Side-chain swaps in a minibinder against a DUF2059 protein

The target is a DUF2059 domain-containing protein from Betaproteobacteria, possibly just one domain of it.

Target sequence: MSFVRSLPRLNQLTAALCLSACALVPAWGQATDAKAKLVERVLAVWHPDDVVVVMVQRPAASAMQQARIALQGRVSAEKRDATLKDIAVDIQKYVDEATPIAREAAHKQVTATVVPVLQQQFTEDELKQLVALLESPVKKKFEQLIPQMERALGEKVAAESHAQIDPKLQAMTQAVGLKLRAATVAP

Starting binder: SKYDIDPEIQKEFEKLMIALGNDDEGADEKAVEFFEKLLSLFGGDSAKAIDASLELLNNSSFSAEIKSKFFDHFISFIIKYIEEKKIKKELNN

Folding the sequences together gives this model.
């Protein structure tokens, strides 16, 4: 009916209005889809690998360190090495089993926690800029060099300042220790 | 202290971590070479090499992904080295 479609000016205006409404609705859907694709590109480059390290590698490294300390001076070097090897096998099994579980859980939770933040806090144009930054080879190169620069800077800062800072650290450590001892001894 | 590490070992550690982050084809071989050098510096003392490896890892600010790759190589090396040392001792007896 209407049909509408071939009528004089009123039908033409009605048809134009309907076409305008349809165009507006699809355009809004396209903007939403474009933003969602930019978020996907962010997530393809930005990985929540810190979760895997916290959940899996840090406890594993701590277990090896604690085992090494517990064995120090208590067994022969041969028994120590045999025990550490057996512990390393157990640690390897744990890491191999837990790592894919932690990564899959992180992937599943990204939609619930990270995607809403990116969609709500960034405009489409800001996400385009973010993707360009994150995919940049220069950014990757810079990030890989940061640990070297931080270590070298830290060494120079420590060397320049330690004579002035170490006495203050010692005084603070002594004051803290006296307060803790007084608190734990006094009724 | 993270600033007391032998500078030559620190440089080699950083080279290895960059190679692991880039997935360089020779990164596995570099990892074995690094741990062999570290053991040699400690006179073959596995406990001291373990402590040094963990200190380097824990005091670095490399990404979690790269740290995980290093840790995997570290554990694999410990297993292989100690087993090979045991086998060599048994063959010489």
């Amino acid at each position: 009916m209407s049909f509408v479609r071939s009528l004089p000016r009123l039908n033409q205006l009605t048809a134009a209005l309907c076409l305008s409404a349809c165009a507006l609705v699809p355009a809004w859907g396209q903007a939403t889809d474009a933003k969602a694709k930019l978020v996907e590109r962010v997530l393809a480059v930005w990985h929540p690998d810190d979760v895997v390290v916290v959940m899996v590698q840090r406890p594993a490294a701590s277990a090896m360190q604690q085992a090494r300390i517990a064995l120090q001076g208590r067994v022969s070097a041969e028994k120590r090495d045999a025990t550490l090897k057996d512990i390393a096998v157990d640690i390897q099994k744990y890491v191999d089993e837990a790592t894919p579980i932690a990564r899959e859980a992180a992937h599943k939770q990204v939609t619930a926690t990270v995607v809403p933040v990116l969609q709500q806090q960034f405009t489409e144009d800001e996400l385009k800029q973010l993707v360009a930054l994150l995919e940049s080879p220069v950014k990757k190169k810079f990030e890989q060099l940061i640990p070297q620069m931080e270590r070298a800077l830290g060494e120079k800062v420590a060397a320049e300042s330690h004579a002035q800072i170490d006495p203050k650290l010692q005084a603070m450590t002594q004051a803290v220790g006296l307060k803790l001892r007084a608190a734990t001894v006094a009724p | 202290s993270k600033y007391d590490i032998d500078p030559e070992i620190q440089k080699e550690f950083e080279k290895l971590m960059i190679a692991l982050g880039n997935d360089d084809e020779g990164a596995d071989e570099k990892a074995v070479e690094f741990f062999e050098k570290l053991l040699s510096l400690f006179g073959g003392d596995s406990a001291k090499a373990i402590d040094a490896s963990l200190e380097l890892l824990n005091n670095s600010s490399f990404s979690a992904e790269i740290k995980s790759k290093f840790f995997d190589h570290f554990i694999s090396f410990i297993i292989k080295y100690i087993e090979e040392k045991k086998i060599k001792k048994e063959l010489n007896n």

All structures and changes in binding described here are computed predictions, and none has been checked by measurement.

The first step is E65A/F71G, both in the binder's helix 4. E65 has no steady partner, while F71 lies against the target's Q57, A60, A61 and I91. The variant ranks far worse and cannot be placed reliably on the target. Glycine probably leaves a hole where the ring was and loosens the helix, though the two swaps are not tested apart.

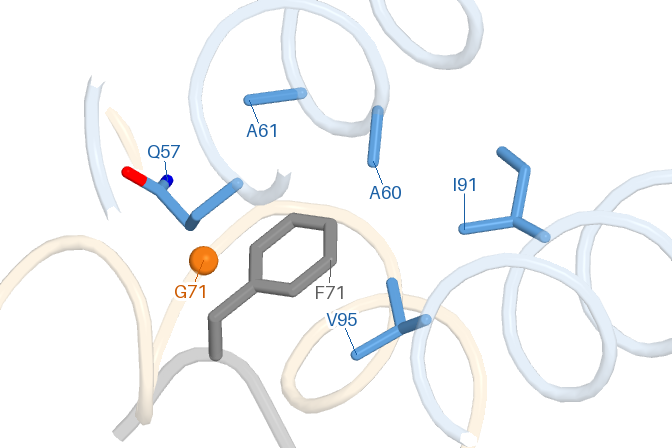
F71G on the earlier pose near the target's Q57, A60, A61 and I91, with the old side chain gray, the new one orange and target residues blue. The close-ups each come from a single predicted structure, whose polar contacts are dashed; the discussion ignores those that don't recur across predictions.

Next comes L54F/I79V. The binder's L54, in helix 3, touches the target's A61, M64 and Q65, and I79, in helix 4, rests on the target's A88, V89 and Q92. This pair also ranks far worse, with no dependable model of the complex. Valine may be too short to fill the space isoleucine occupies, but the result cannot separate that from the effect of the ring.

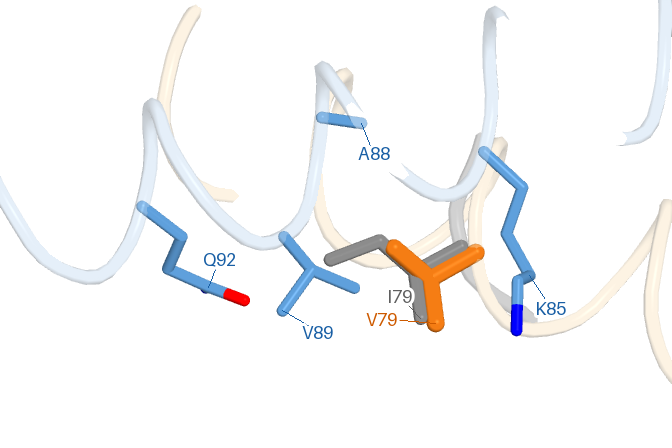
I79V beside the target's K85, A88, V89 and Q92.

I75K/S76E changes two neighbors in helix 4. I75 sits against the target's A88, I91 and Q92, and S76 hydrogen-bonds to that same Q92. The swaps are predicted to be very harmful, leaving the binding mode uncertain. A likely cost is burying charge against a largely nonpolar patch.

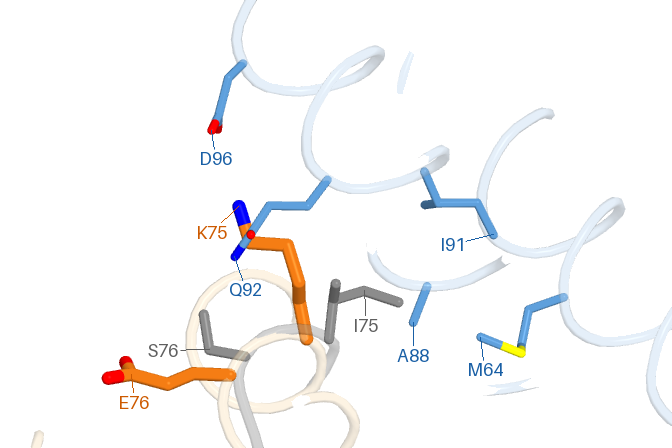
I75K/S76E on the earlier pose, with the target's A88, I91 and Q92.

In E14Y/D51E, the binder's E14, in helix 1, starts out touching the target's Q148 and pairing with its R151, while D51, in helix 3, forms a salt bridge with the target's R68. The change is predicted to be harmless but no improvement, so the starting design stays. Y14 gives up the salt bridge and lies along the target's P147, Q148 and R151, and E51 keeps the bridge to R68. The binder's Q10 and N22 gain hydrogen bonds to the target's R151 and K140, respectively. The new contacts may roughly repay the lost charge pair.

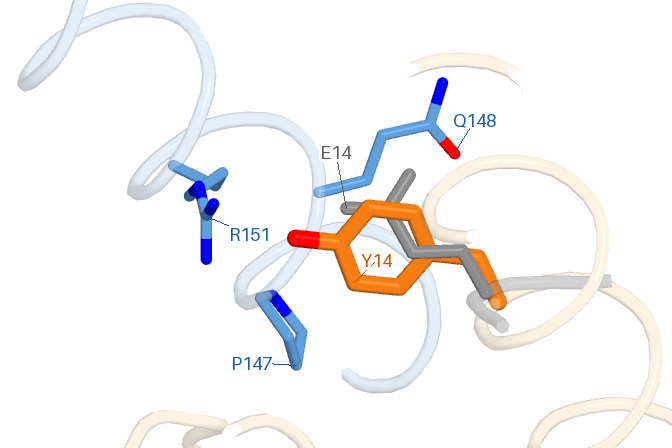
E14Y with the target's P147, Q148 and R151.

The following step is F62Y/A64F/I75M. The binder's loop residue F62 leans on the target's P147, A64 in helix 4 meets the target's D50 and V53, and I75 covers the patch around the target's I91. Binding is predicted to be far worse, and no trustworthy pose emerges. A ring may not fit where alanine approaches the target so closely, although any of the three swaps could contribute.

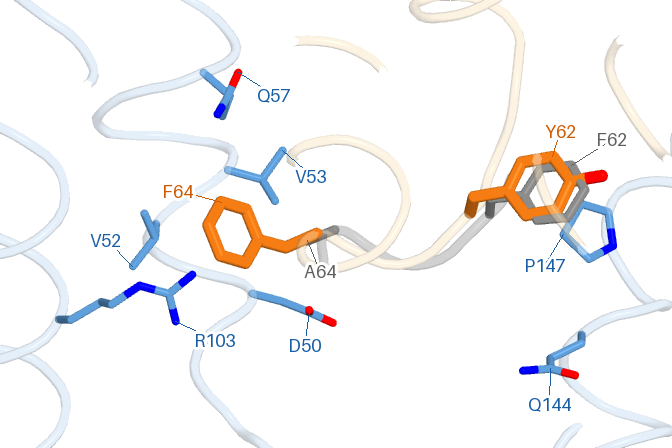
A64F and F62Y near the target's D50, V53 and P147.

E65I/I79M takes the unpartnered E65 together with I79, which contacts the target's A88, V89 and Q92. The design ranks far worse and has no settled position on the target. Methionine is still hydrophobic, so perhaps the branched shape of isoleucine matters here, or perhaps the binder tolerates a greasy residue at 65 poorly.

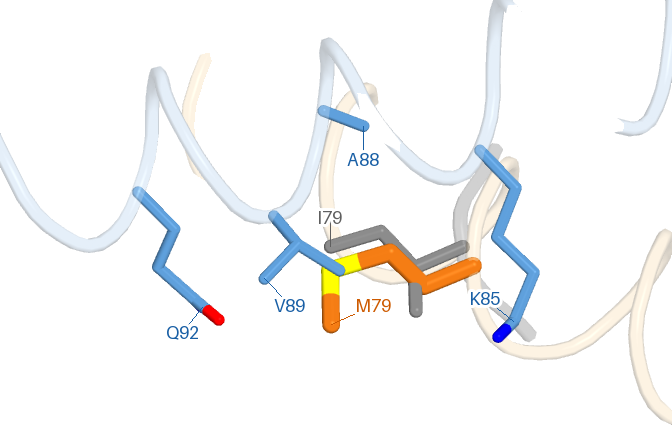
I79M alongside the target's K85, A88, V89 and Q92.

L54K/A64L replaces the leucine facing the target's A61, M64 and Q65 and the alanine facing its D50 and V53. The pair is predicted to be very harmful, with the docking left unresolved. Lysine brings charge to a nonpolar contact and leucine adds bulk in what looks like a tight spot, and either could explain it.

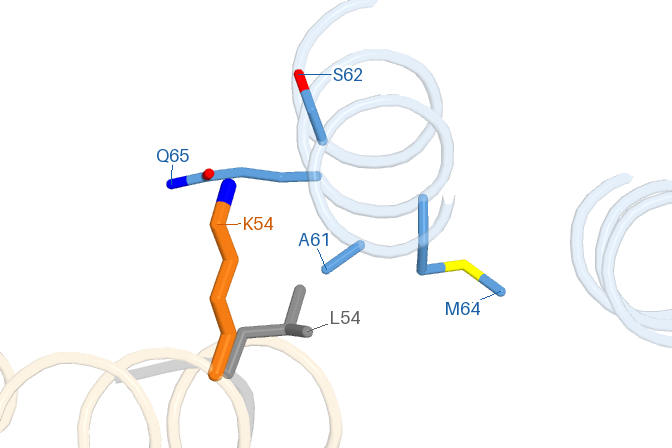
L54K on the earlier pose, next to the target's A61, M64 and Q65.

With S61K/A64S, the residues changed are the binder's loop serine, hydrogen-bonded to the target's E150, and again the alanine by the target's D50 and V53. This ranks worse, and the pose is unreliable. Lysine could in principle pair with the glutamate, but a long flexible chain may be a poor substitute for a short hydrogen bond. Serine also favors a helix less than alanine does.

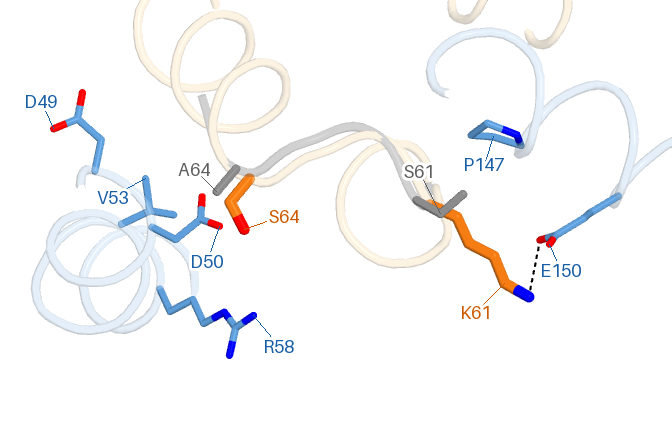
A64S and S61K with the target's D50, V53, P147 and E150.

Q10W/D51W/S76L touches three helices. The binder's Q10 lies against the target's R151, D51 pairs with the target's R68, and S76 bonds to the target's Q92. The variant is predicted to bind far worse and yields no convincing complex. Trading a salt bridge and a hydrogen bond for bulky hydrophobic groups is a plausible cause.

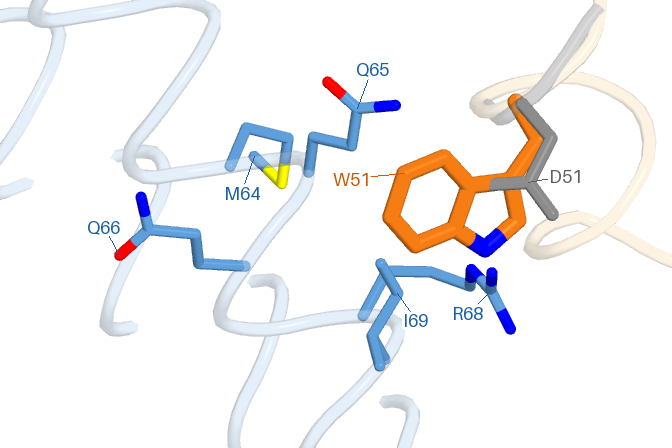
D51W on the earlier pose, near the target's Q65 and R68.

Then comes Q10K/A64S/E65F. Q10 contacts the target's R151, A64 contacts its D50 and V53, and E65 has no regular contact. It ranks worse, again without a secure pose. Lysine may be repelled by the arginine, and A64S has now appeared in two poorer variants, though never alone.

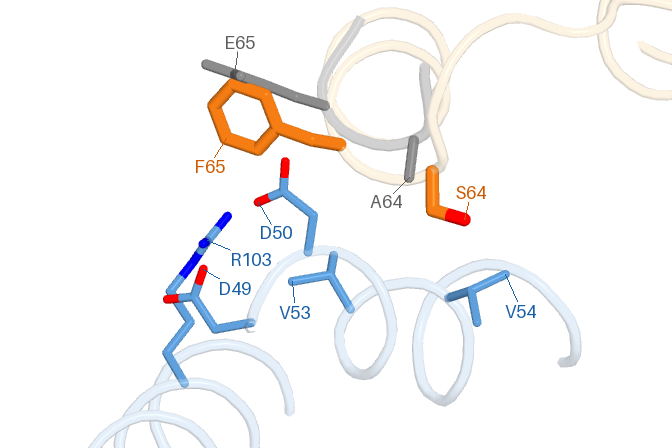
A64S/E65F by the target's D49, D50, V53 and V54.

L54F/N58F, still on the starting design, changes two residues a turn apart in helix 3. L54 touches the target's A61, M64 and Q65, while N58 only grazes Q65. The variant ranks far better and becomes the best design so far. F54 rests on the target's A61 and M64, and F58 spreads across its V53, Q57, R58 and A61, with a backbone hydrogen bond to R58. Elsewhere the binder's K11 comes up against the like-charged target R151, and a few contacts go, including the salt bridge from binder K85 to target D81. The gain probably comes from covering nonpolar surface that asparagine left unused. Since L54F also appeared in a much poorer variant, its value cannot be judged apart from its partner swap.

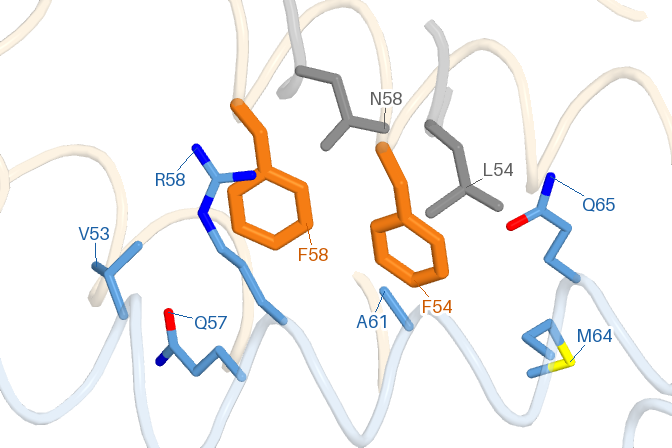
L54F/N58F against the target's V53, Q57, R58, A61 and M64.

On this new background the next step is K11D/A64K/S68L. The binder's K11 is close to the target's R151, A64 now meets the target's D49 and D50, and S68 has a backbone hydrogen bond with the target's Q57. The set is predicted to be very harmful, and the pose becomes uncertain. Both charge swaps look complementary on paper, so crowding by the larger side chains at 64 and 68 may outweigh them.

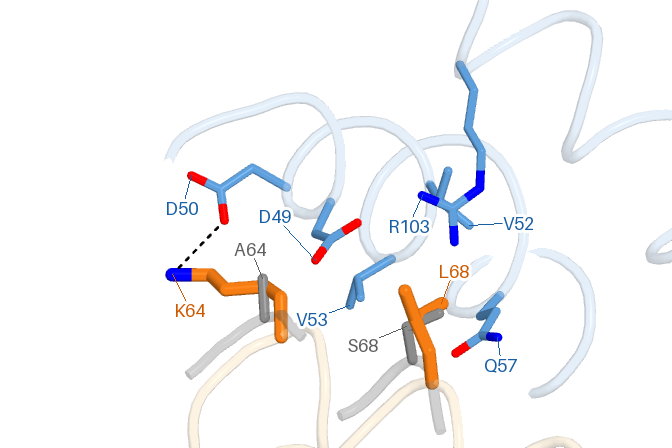
S68L and A64K near the target's D49, D50, V53 and Q57.

In Q10L/S68A/I75M, the binder's Q10 by now only brushes the target's R151, S68 has its backbone bond to the target's Q57, and I75 sits on the target's A88, I91 and Q92. The design ranks better and takes over as the best so far. L10 lies against R151, A68 keeps the backbone bond and adds the target's V53, and M75 retains all three partners. The binder's F58 shifts from the target's V53 to V54 and loses its backbone bond, and binder E65 moves near the like-charged target D50. Closer nonpolar packing and alanine's helix preference may both help, but no swap can be credited alone. I75M is evidently tolerable here, despite its earlier appearance in a poor variant.

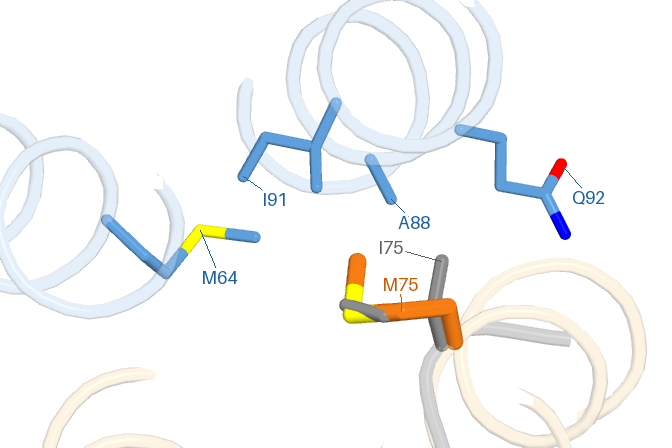
I75M with the target's M64, A88, I91 and Q92.

F54L/F58L is made on that design, where F54 touches the target's A61 and M64 and F58 covers its V54, Q57, R58 and A61. Predicted binding is far worse, with no reliable placement. Leucine at 54 was workable in the starting design, which casts suspicion on losing the broad ring at 58, though the backgrounds differ.

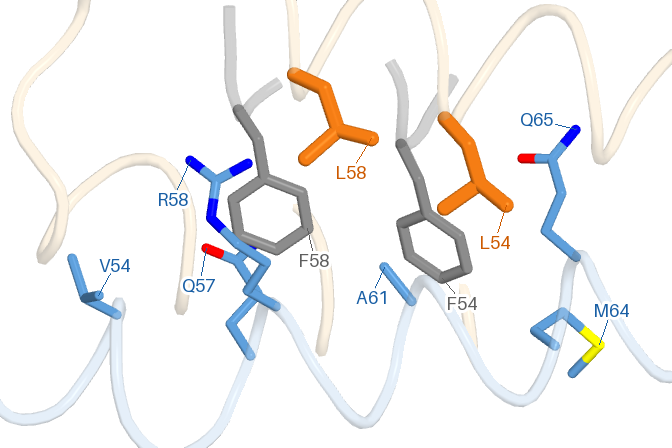
F54L/F58L beside the target's V54, Q57, R58, A61 and M64.

S46H/F54V/F71S alters a helix 3 serine that hydrogen-bonds to the target's R80 and D81, the ring on the target's A61 and M64, and the ring on its Q57 and I91. It ranks far worse and gives no clear binding mode. Shrinking two central hydrophobic residues probably hollows out the interface.

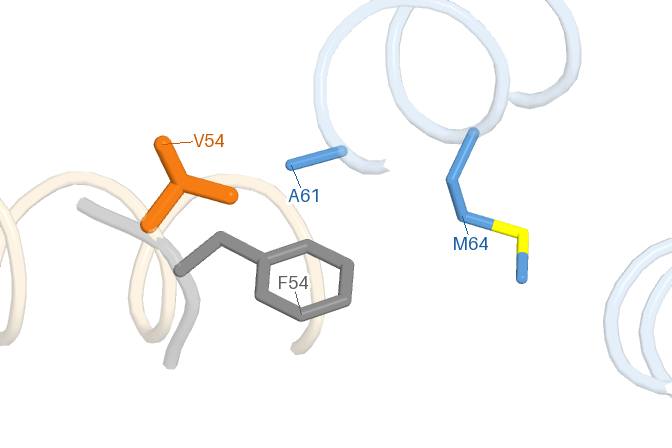
F54V on the earlier pose, with the target's A61 and M64.

For L10D/I79L/E83R, the binder's L10 rests on the target's R151, I79 spans the target's K85, A88, V89 and Q92, and E83 hardly reaches that lysine. The swaps are predicted to be very harmful, and the complex is poorly defined. R83 may repel the target's K85. Valine, methionine and leucine at 79 have now each appeared in a much poorer design, suggesting a need for isoleucine's shape, though always alongside other swaps.

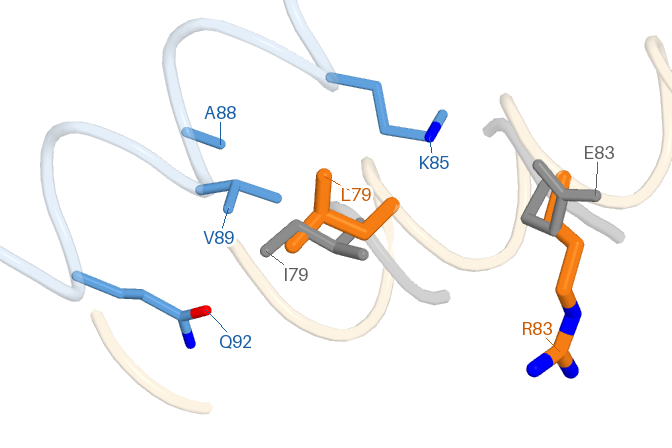
I79L/E83R on the earlier pose, near the target's K85, A88, V89 and Q92.

K2T/S46W changes a loop lysine close to the target's like-charged R68 and the serine bonded to the target's R80 and D81. The result ranks far worse, with no dependable pose. Removing the repulsion ought to help, so the likelier cause is tryptophan crowding a small polar site.

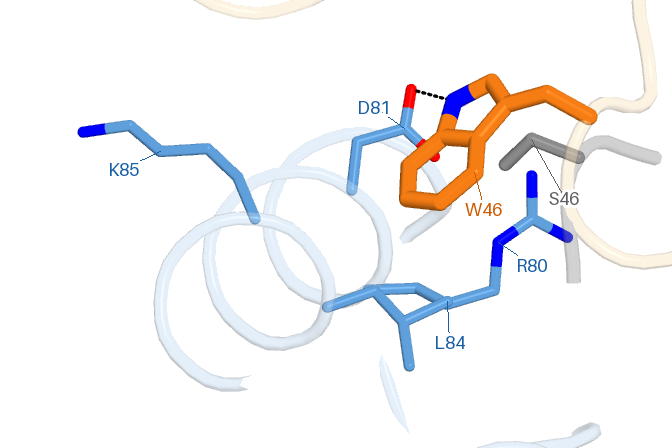
S46W with the target's R80, D81, L84 and K85.

The best design overall is the starting binder with Q10L/L54F/N58F/S68A/I75M. It ranks far better than the start, and its interface is predicted with confidence.

Final binder: SKYDIDPEILKEFEKLMIALGNDDEGADEKAVEFFEKLLSLFGGDSAKAIDASFELLFNSSFSAEIKAKFFDHFMSFIIKYIEEKKIKKELNN

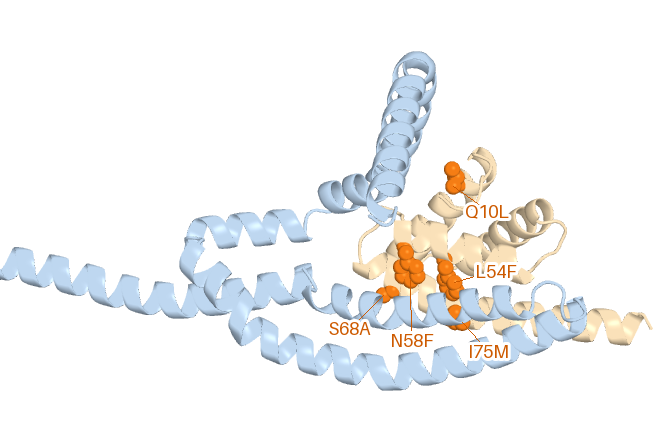
The whole final complex, with the target pale blue, the binder pale orange and the side chains that differ from the start as orange spheres.

The predictions favor a hydrophobic center on the binder's helices 3 and 4, although every position was tested in combination. Aromatic rings at 54, 58 and 71 cover the target from V54 to M64 and reach its I91. Methionine or isoleucine at 75 and isoleucine at 79 fit the target's stretch from K85 to Q92. Binder positions 64 and 68 appear to need small side chains, with alanine favored at both.

Around that center, the favored binder keeps serines at 46, 61 and 76 for hydrogen bonds to the target's R80 and D81, E150, and Q92, respectively. It has acids at 45 and 51 for the target's R80 and R68, and leucine at 10 with glutamate at 14 against the target's R151, though tyrosine at 14 seems tolerated. The predictions argue against shrinking the central rings, putting charge at binder positions 54 or 75, and forcing bulk into the small alanine and serine sites, even where a new charge looks complementary.